A phenylalanine juts from a strand of the target, a FAS1-like dehydratase domain-containing protein from Chloroflexota, and meets the second helix of a 67-residue minibinder. The binder's first helix lies across neighbouring strands and helices. Every structure and binding verdict here comes from computation, not measurement.

Target: MNIKYAKKELDREYYSGPFLITEKLIAQFKNLNITKNQSSIFDNNVSSAEICNLFMPSLHKPDIKIEFGNLVFFAGQTMDLLSDVSSGDTLTASTKLSNVYSKTGRSGKMVFIEWKIIFKNQKNEYVSKIKESFVRIET

Starting binder: MKKKYKKAYQMLQRLLIEHYVQGVSAEETLEKAKEIVKYAPDILIDDEEEYKEEYKEFKKLVKKLKN

Co-folded model of the target and the binder:
């Protein structure tokens, strides 16, 4: 069954930033990084691309007017970590709606919204590529 | 380098970022955490056995915050 939403938004790119990377932000991310990435590099001036997680809640996303659900949850993500981030770097992000689909859980129908995000630095080099999902449920 | 993290840690990390970096109130953060505990079995259903221990830890955290 088709889910009603603003399909014109599918694959449209929206931009966020610039995000200035500072030593303070690197330290803050180090304190908040609970995913225990063993390959992460942390020092005073350099962080892994996982620092992009600090900016995910603030990214520009259009209202896609989904006609389902009164509760919304972040439902996870995958990250392709492409380059490290140093203090003094400036990041920009592109965000696009990539998919809307449904599945049935224990409590009934769920609608998932997938976004694709690309972070780049001031040299136009890829920092990370993220696919994140949100889930809508009706109570 | 590609990274894959267990969903429960990602959900908790996102809540912490929203609270500490984006300024979401402690009260709103707690309410979202309670909702996640209530509905997380459906959100995690395909991987329930894989994430069972993480889900138990998340429930304990939310229970402490309620008190």
């Amino acid at each position: 069954m088709n889910i009603k939403y603003a399909k014109k938004e599918l694959d449209r790119e929206y931009y966020s930033g610039p995000f200035l990377i500072t030593e303070k932000l690197i330290a803050q991310f180090k304190n908040l990084n609970i995913t225990k990435n063993q390959s992460s590099i942390f020092d005073n001036n350099v962080s892994s691309a996982e620092i992009c997680n600090l900016f995910m809640p603030s990214l520009h996303k259009p209202d896609i007017k989904i006609e389902f659900g009164n509760l919304v949850f972040f439902a996870g993500q995958t990250m392709d970590l492409l380059s490290d981030v140093s203090s003094g770097d400036t990041l920009t992000a592109s965000t696009k709606l990539s998919n809307v689909y449904s599945k049935t859980g224990r409590s009934g129908k769920m609608v998932f919204i997938e976004w694709k995000i690309i972070f780049k630095n001031q040299k136009n080099e890829y920092v990370s590529k993220i696919k994140e999902s949100f889930v809508r449920i009706e109570t | 380098m590609k990274k894959k993290y267990k969903k429960a840690y990602q959900m908790l990390q996102r809540l912490l970022i929203e609270h500490y970096v984006q300024g979401v109130s402690a009260e709103e953060t707690l309410e979202k955490a309670k909702e996640i505990v209530k509905y997380a079995p459906d959100i995690l259903i395909d991987d329930e056995e894989e994430y069972k221990e993480e889900y138990k830890e998340f429930k304990k955290l939310v229970k402490k915050l309620k008190n």

Each round makes replacements in the parent, the best binder so far.

Q: What does I45E do to the strength of the complex?

A: Nothing notable is predicted, so the parent stays. The binder's loop residue Ile45 rests against target Arg106. Glutamate could in principle pair with that positive charge, but finds no steady partner.

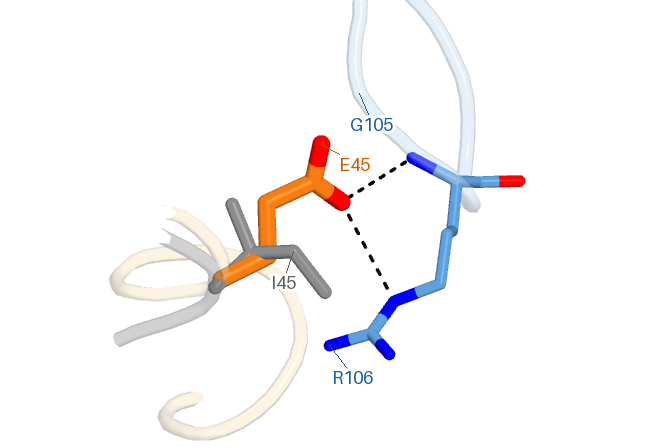
I45E, with the old side chain gray, the new one orange, and target Gly105 and Arg106 blue. Here and below, any dashes link polar atoms that lie close in one sampled model; the text follows the consensus of the predictions, so the two can differ.

Q: Does the M1Y/Q10H/M11Y/Y20F variant bind better or worse than the parent?

A: Far worse, by prediction, and it is dropped. In the parent, Met1 and Gln10 hydrogen-bond to the target backbone at Leu81 and Gln77 respectively, Met11 grazes target Phe74, and Tyr20 meets target Leu32. The variant cannot be placed reliably, so its contacts identify no culprit.

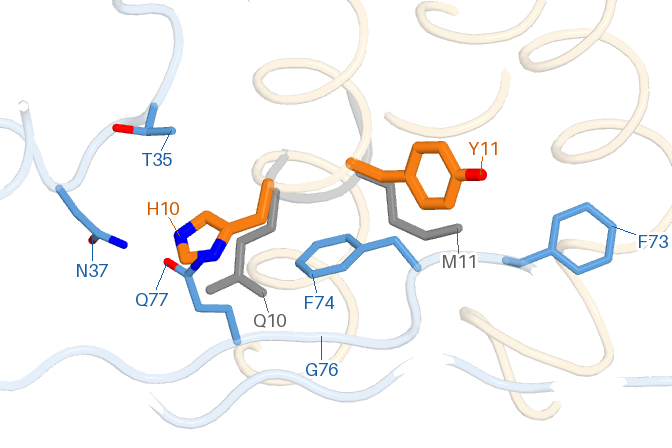
Q10H/M11Y with target Phe73, Phe74 and Gln77.

Q: Does K2T/E18S/I36L/Y39L disrupt association with the target?

A: Yes, severely in the model, and the parent stands. Thr2 and Ser18 give up contacts with target Asp80 and Pro57 respectively. Leu36 still meets target Phe73, but Leu39 misses target Leu71 and Thr139, which tyrosine reached. Lost coverage plausibly contributes.

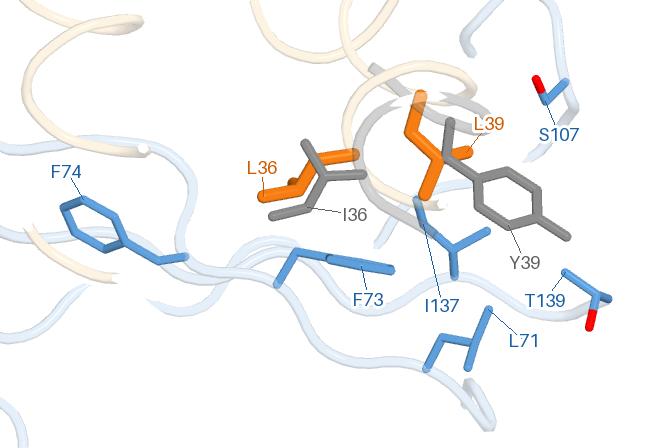
I36L/Y39L with target Leu71, Phe73, Ile137 and Thr139.

Q: Does Q10N/Q13R push affinity up or down?

A: Predicted affinity goes sharply down, so neither is kept. Asn10 retains the hydrogen bond to the backbone of target Gln77 but leaves target Phe74. Arg13 trades target Leu32, Asn33 and Ile34 for Asn53 and a salt bridge to Glu50, apparently too little compensation.

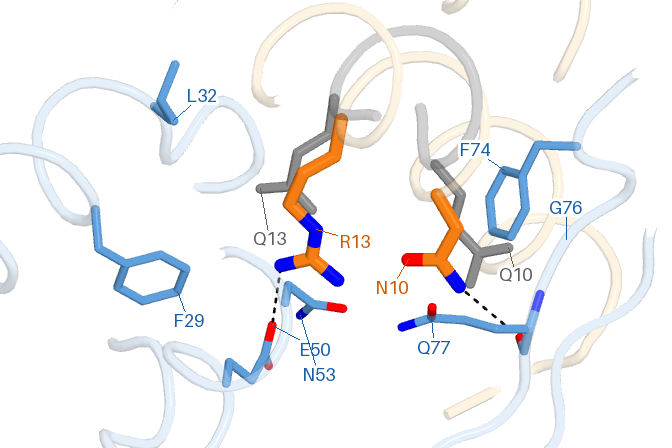
Q10N/Q13R with target Leu32, Glu50, Phe74 and Gln77.

Q: Is Q22Y/E31K/I36L/E54F predicted to improve on the parent?

A: Yes, and it becomes the parent. Like glutamine, Tyr22 hydrogen-bonds to the backbone of target Leu54 and touches Pro57, but it also lies against target Leu54 and Ser58. Leu36 keeps target Phe73, while Lys31 and Phe54 make no lasting contact. The ring's broader coverage may help, though it is not tested alone.

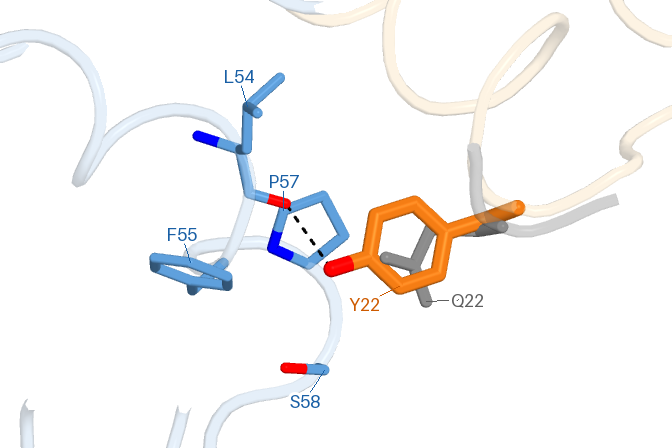
Q22Y with target Leu54, Pro57 and Ser58.

Q: What does Y20L/Y22L do to the strength of the complex?

A: Little, as modelled, and both tyrosines stay. Leu20 still meets target Leu32, while Leu22 keeps only target Pro57. The binder shifts, bringing its Val21 against target Leu54 and its Leu16 against target Leu32, which may offset the lost hydrogen bond.

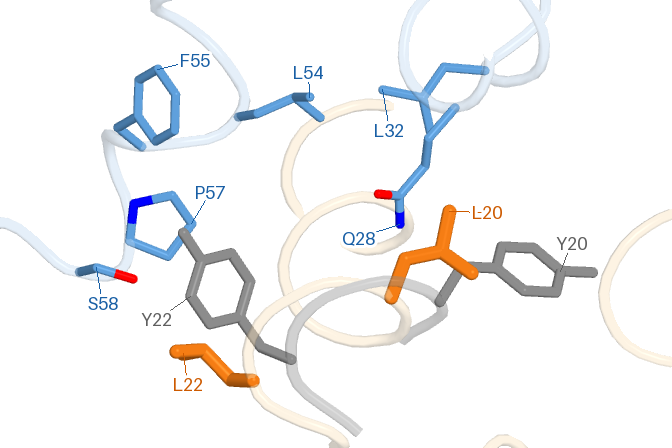
Y20L/Y22L with target Leu32, Leu54 and Pro57.

Q: Would K7F/E18D bind better or worse than the parent?

A: Worse; predicted binding drops, and the pair is discarded. Phe7 settles on target Ala75 and Gly76, where lysine only skimmed Ala75. The shorter Asp18 hardly reaches target Pro57, and binder Arg14 loses target Met56. Such losses may outweigh the new aromatic contact.

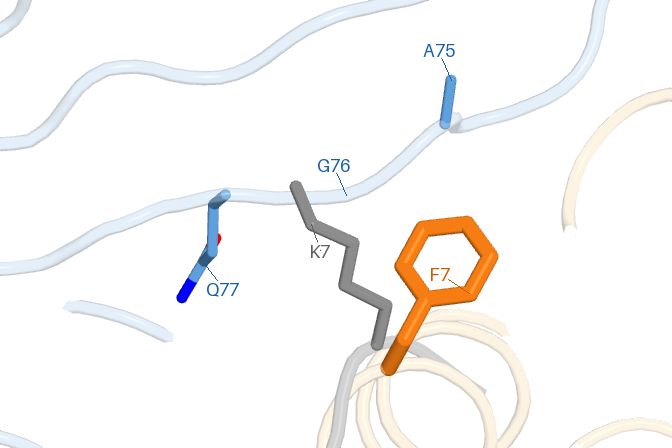
K7F with target Ala75, Gly76 and Gln77.

Q: Does M11F/R14N/Y20T/Y39L disrupt association?

A: Yes, computed association suffers badly, and none is retained. Arg14 spans target Met56, Pro57 and Phe74, hydrogen-bonds to Gln77 and pairs with Glu132; the short, neutral Asn14 keeps only Phe74. Thr20 nearly leaves target Leu32, and Leu39 loses target Leu71 and Ser107, although Phe11 adds target Ala75. Losing arginine looks costly, but blame cannot be divided.

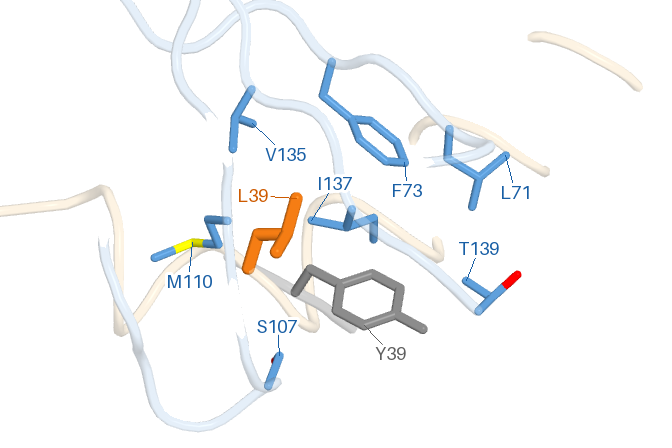
Y39L with target Leu71, Phe73, Ser107 and Ile137.

Q: Which way does V37K/N67Q move affinity?

A: Up, by prediction, and both are carried forward. Neither position, in the second helix or at the binder's tail, holds a steady target contact before or after. The contacts do not explain this gain.

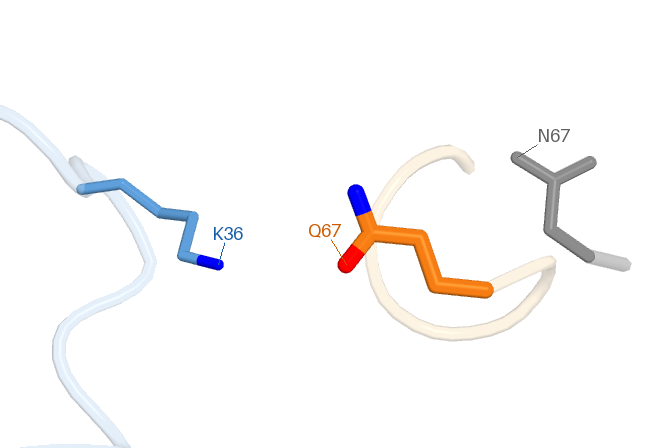
N67Q with target Lys36.

Q: Is Y22W expected to be an improvement?

A: No, it is roughly equal, so tyrosine remains. Tryptophan preserves the hydrogen bond to target Leu54 and the contacts with Pro57 and Ser58, adding Phe55. The extra ring surface seems to bring little.

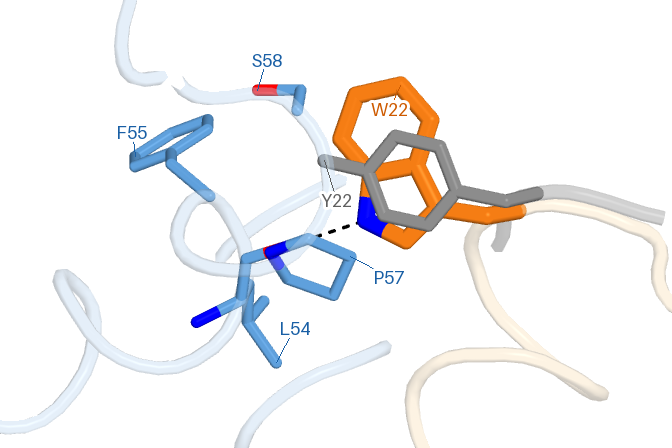
Y22W with target Leu54, Phe55, Pro57 and Ser58.

Q: How does Y9W affect the strength of the complex?

A: Predicted strength hardly changes, and the parent stays. Tyr9 leans on target Ile41 and Phe42, whereas Trp9 leans on target Lys36, apparently an even exchange.

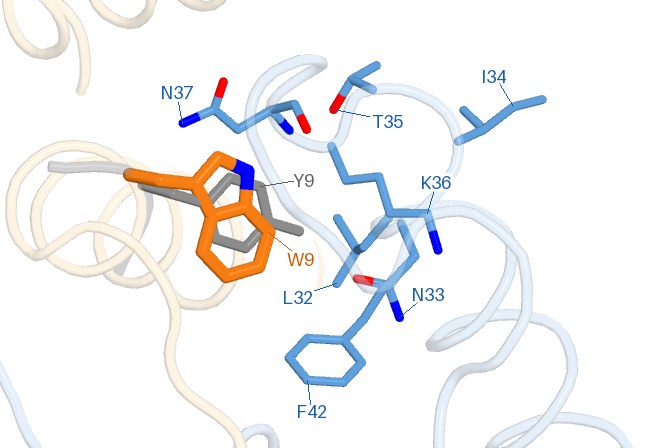
Y9W with target Ile34, Lys36 and Phe42.

Q: Does the I45E variant of the present parent hold the target more tightly or less?

A: More tightly; modelled binding improves, and Glu45 is kept. In this parent, Ile45 only brushes target Thr104 and Gly105. Glutamate forms a salt bridge with target Lys103, and binder Asp46 gains one with target Arg106. These pairings did not appear in the first round, which may explain why the same replacement was neutral there.

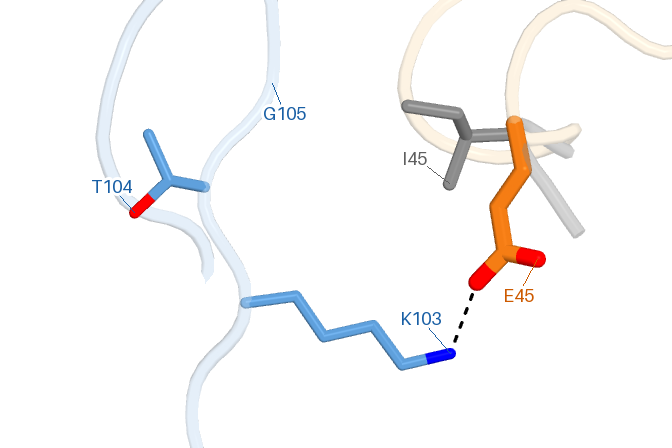
I45E with target Lys103, Thr104 and Gly105.

Q: Does Q10N/L36A disrupt association?

A: Yes, a large loss is predicted, so the parent stands. Asn10 keeps target Phe74 and the backbone bond to Gln77, but lies against Gly76 instead of Gln77. Ala36 still touches target Phe73, while binder Lys32 loses that ring and its hydrogen bond to target Val72. Thinner coverage of Phe73 may contribute.

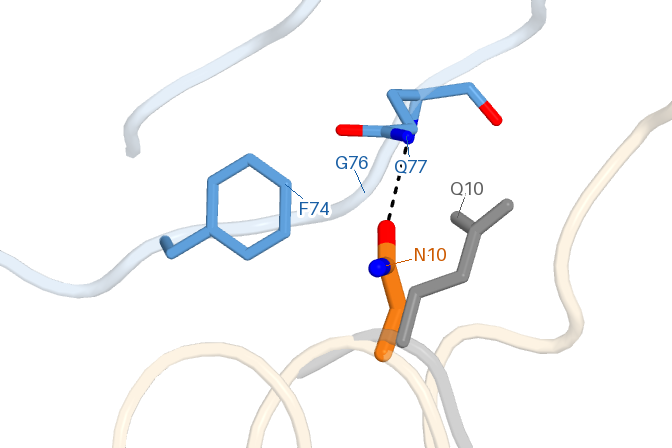
Q10N with target Phe74, Gly76 and Gln77.

Q: Does Y22Q/L36I/K37V/E49D send affinity up or down?

A: Far down, as computed, and it is set aside. Gln22 retains only target Pro57. Ile36 still meets target Phe73, but binder Lys32 again disengages; positions 37 and 49 have no steady contact. Three replacements restore starting residues, plausibly undoing earlier gains.

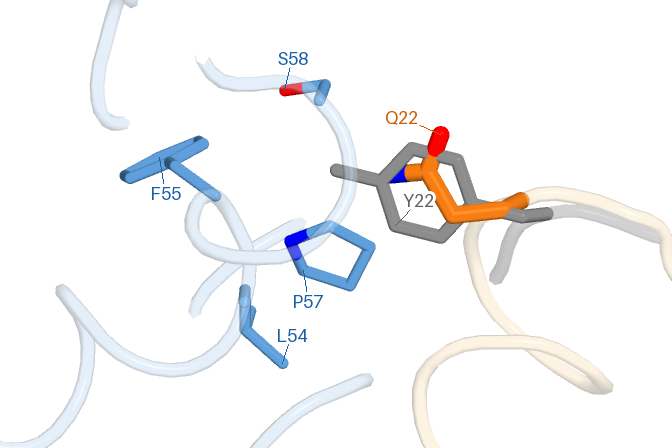
Y22Q with target Leu54, Pro57 and Ser58.

Q: Is Q10D/E35L predicted to beat the parent?

A: No, they are about level, and the parent stays. Asp10 keeps target Phe74 and the backbone bond to Gln77, and binder Lys6 gains a bond to that backbone too. Leu35 meets target Phe73 as glutamate did. Aspartate is as short as asparagine, so length alone seems not to explain the Q10N rounds.

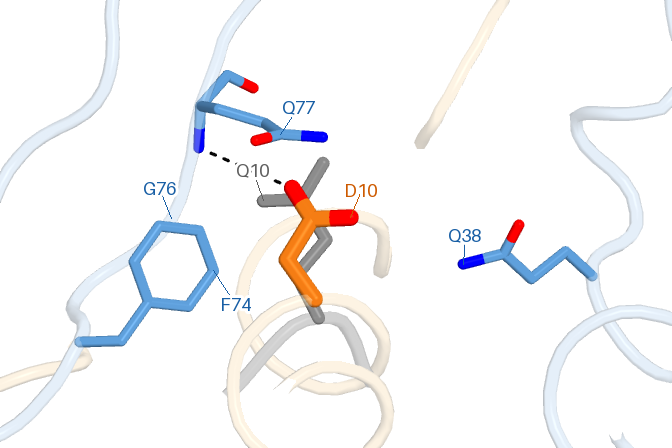
Q10D with target Phe74, Gly76 and Gln77.

Q: What does Y9I/L36F do to the strength of the complex?

A: It weakens it in the model and is dropped. Ile9 keeps target Ile34 and adds Thr35. Phe36 meets target Phe73, yet binder Lys32 loses target Val72 and Phe73, as it did alongside alanine and isoleucine. Leucine's shape may suit this neighbourhood best.

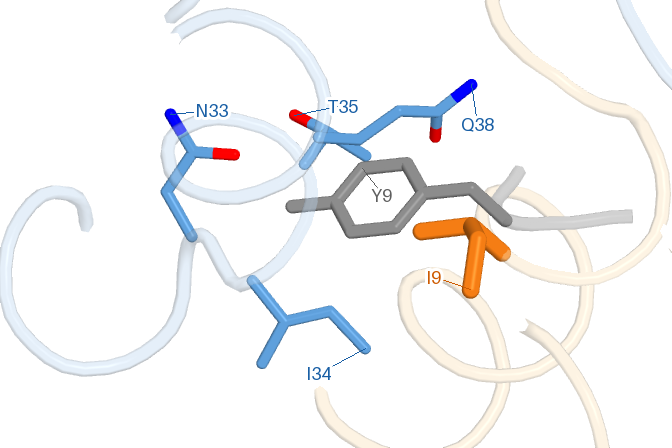
Y9I with target Ile34 and Thr35.

The best design comes from round twelve, carries Q22Y/E31K/I36L/V37K/I45E/E54F/N67Q, and is predicted to bind far better than the start.

Final binder: MKKKYKKAYQMLQRLLIEHYVYGVSAEETLKKAKELKKYAPDILEDDEEEYKEFYKEFKKLVKKLKQ

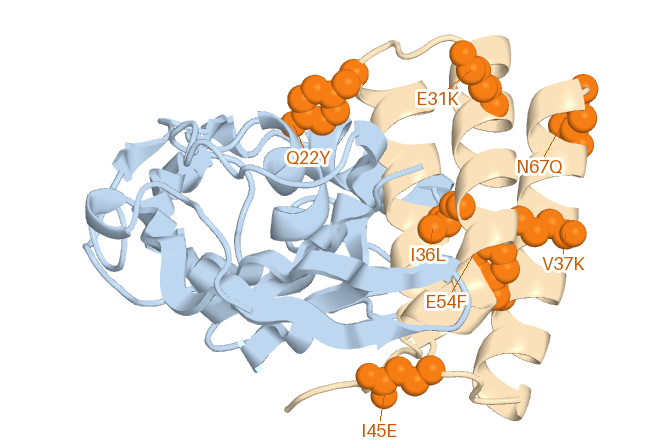
The final complex, with the target pale blue, the binder pale orange and side chains that differ from the start as orange spheres.

On the binder's first helix, the predictions favor Gln10 against target Phe74 and Gln77, a long, positive Arg14 reaching target Glu132, and Ile17 and Glu18 against target Pro57. Position 22 appears to suit a sizeable hydrophobic side chain: tyrosine, with tryptophan about equal and leucine tolerated alongside Y20L.

On the second helix, they favor Leu36 and the broad ring of Tyr39 around target Phe73, joined by Lys32. Further along, they favor acidic side chains: Asp42 hydrogen-bonding to target Ser107, and Glu45 and Asp46 pairing with target Lys103 and Arg106. Binder Lys37 and Gln67 are favored together, for reasons the interface does not show.

The predictions argue against shortening binder Arg14, Glu18 or Tyr39, against asparagine at 10 or arginine at 13, and against exchanging Leu36. Each of these warnings rests on combined replacements, so none is established alone.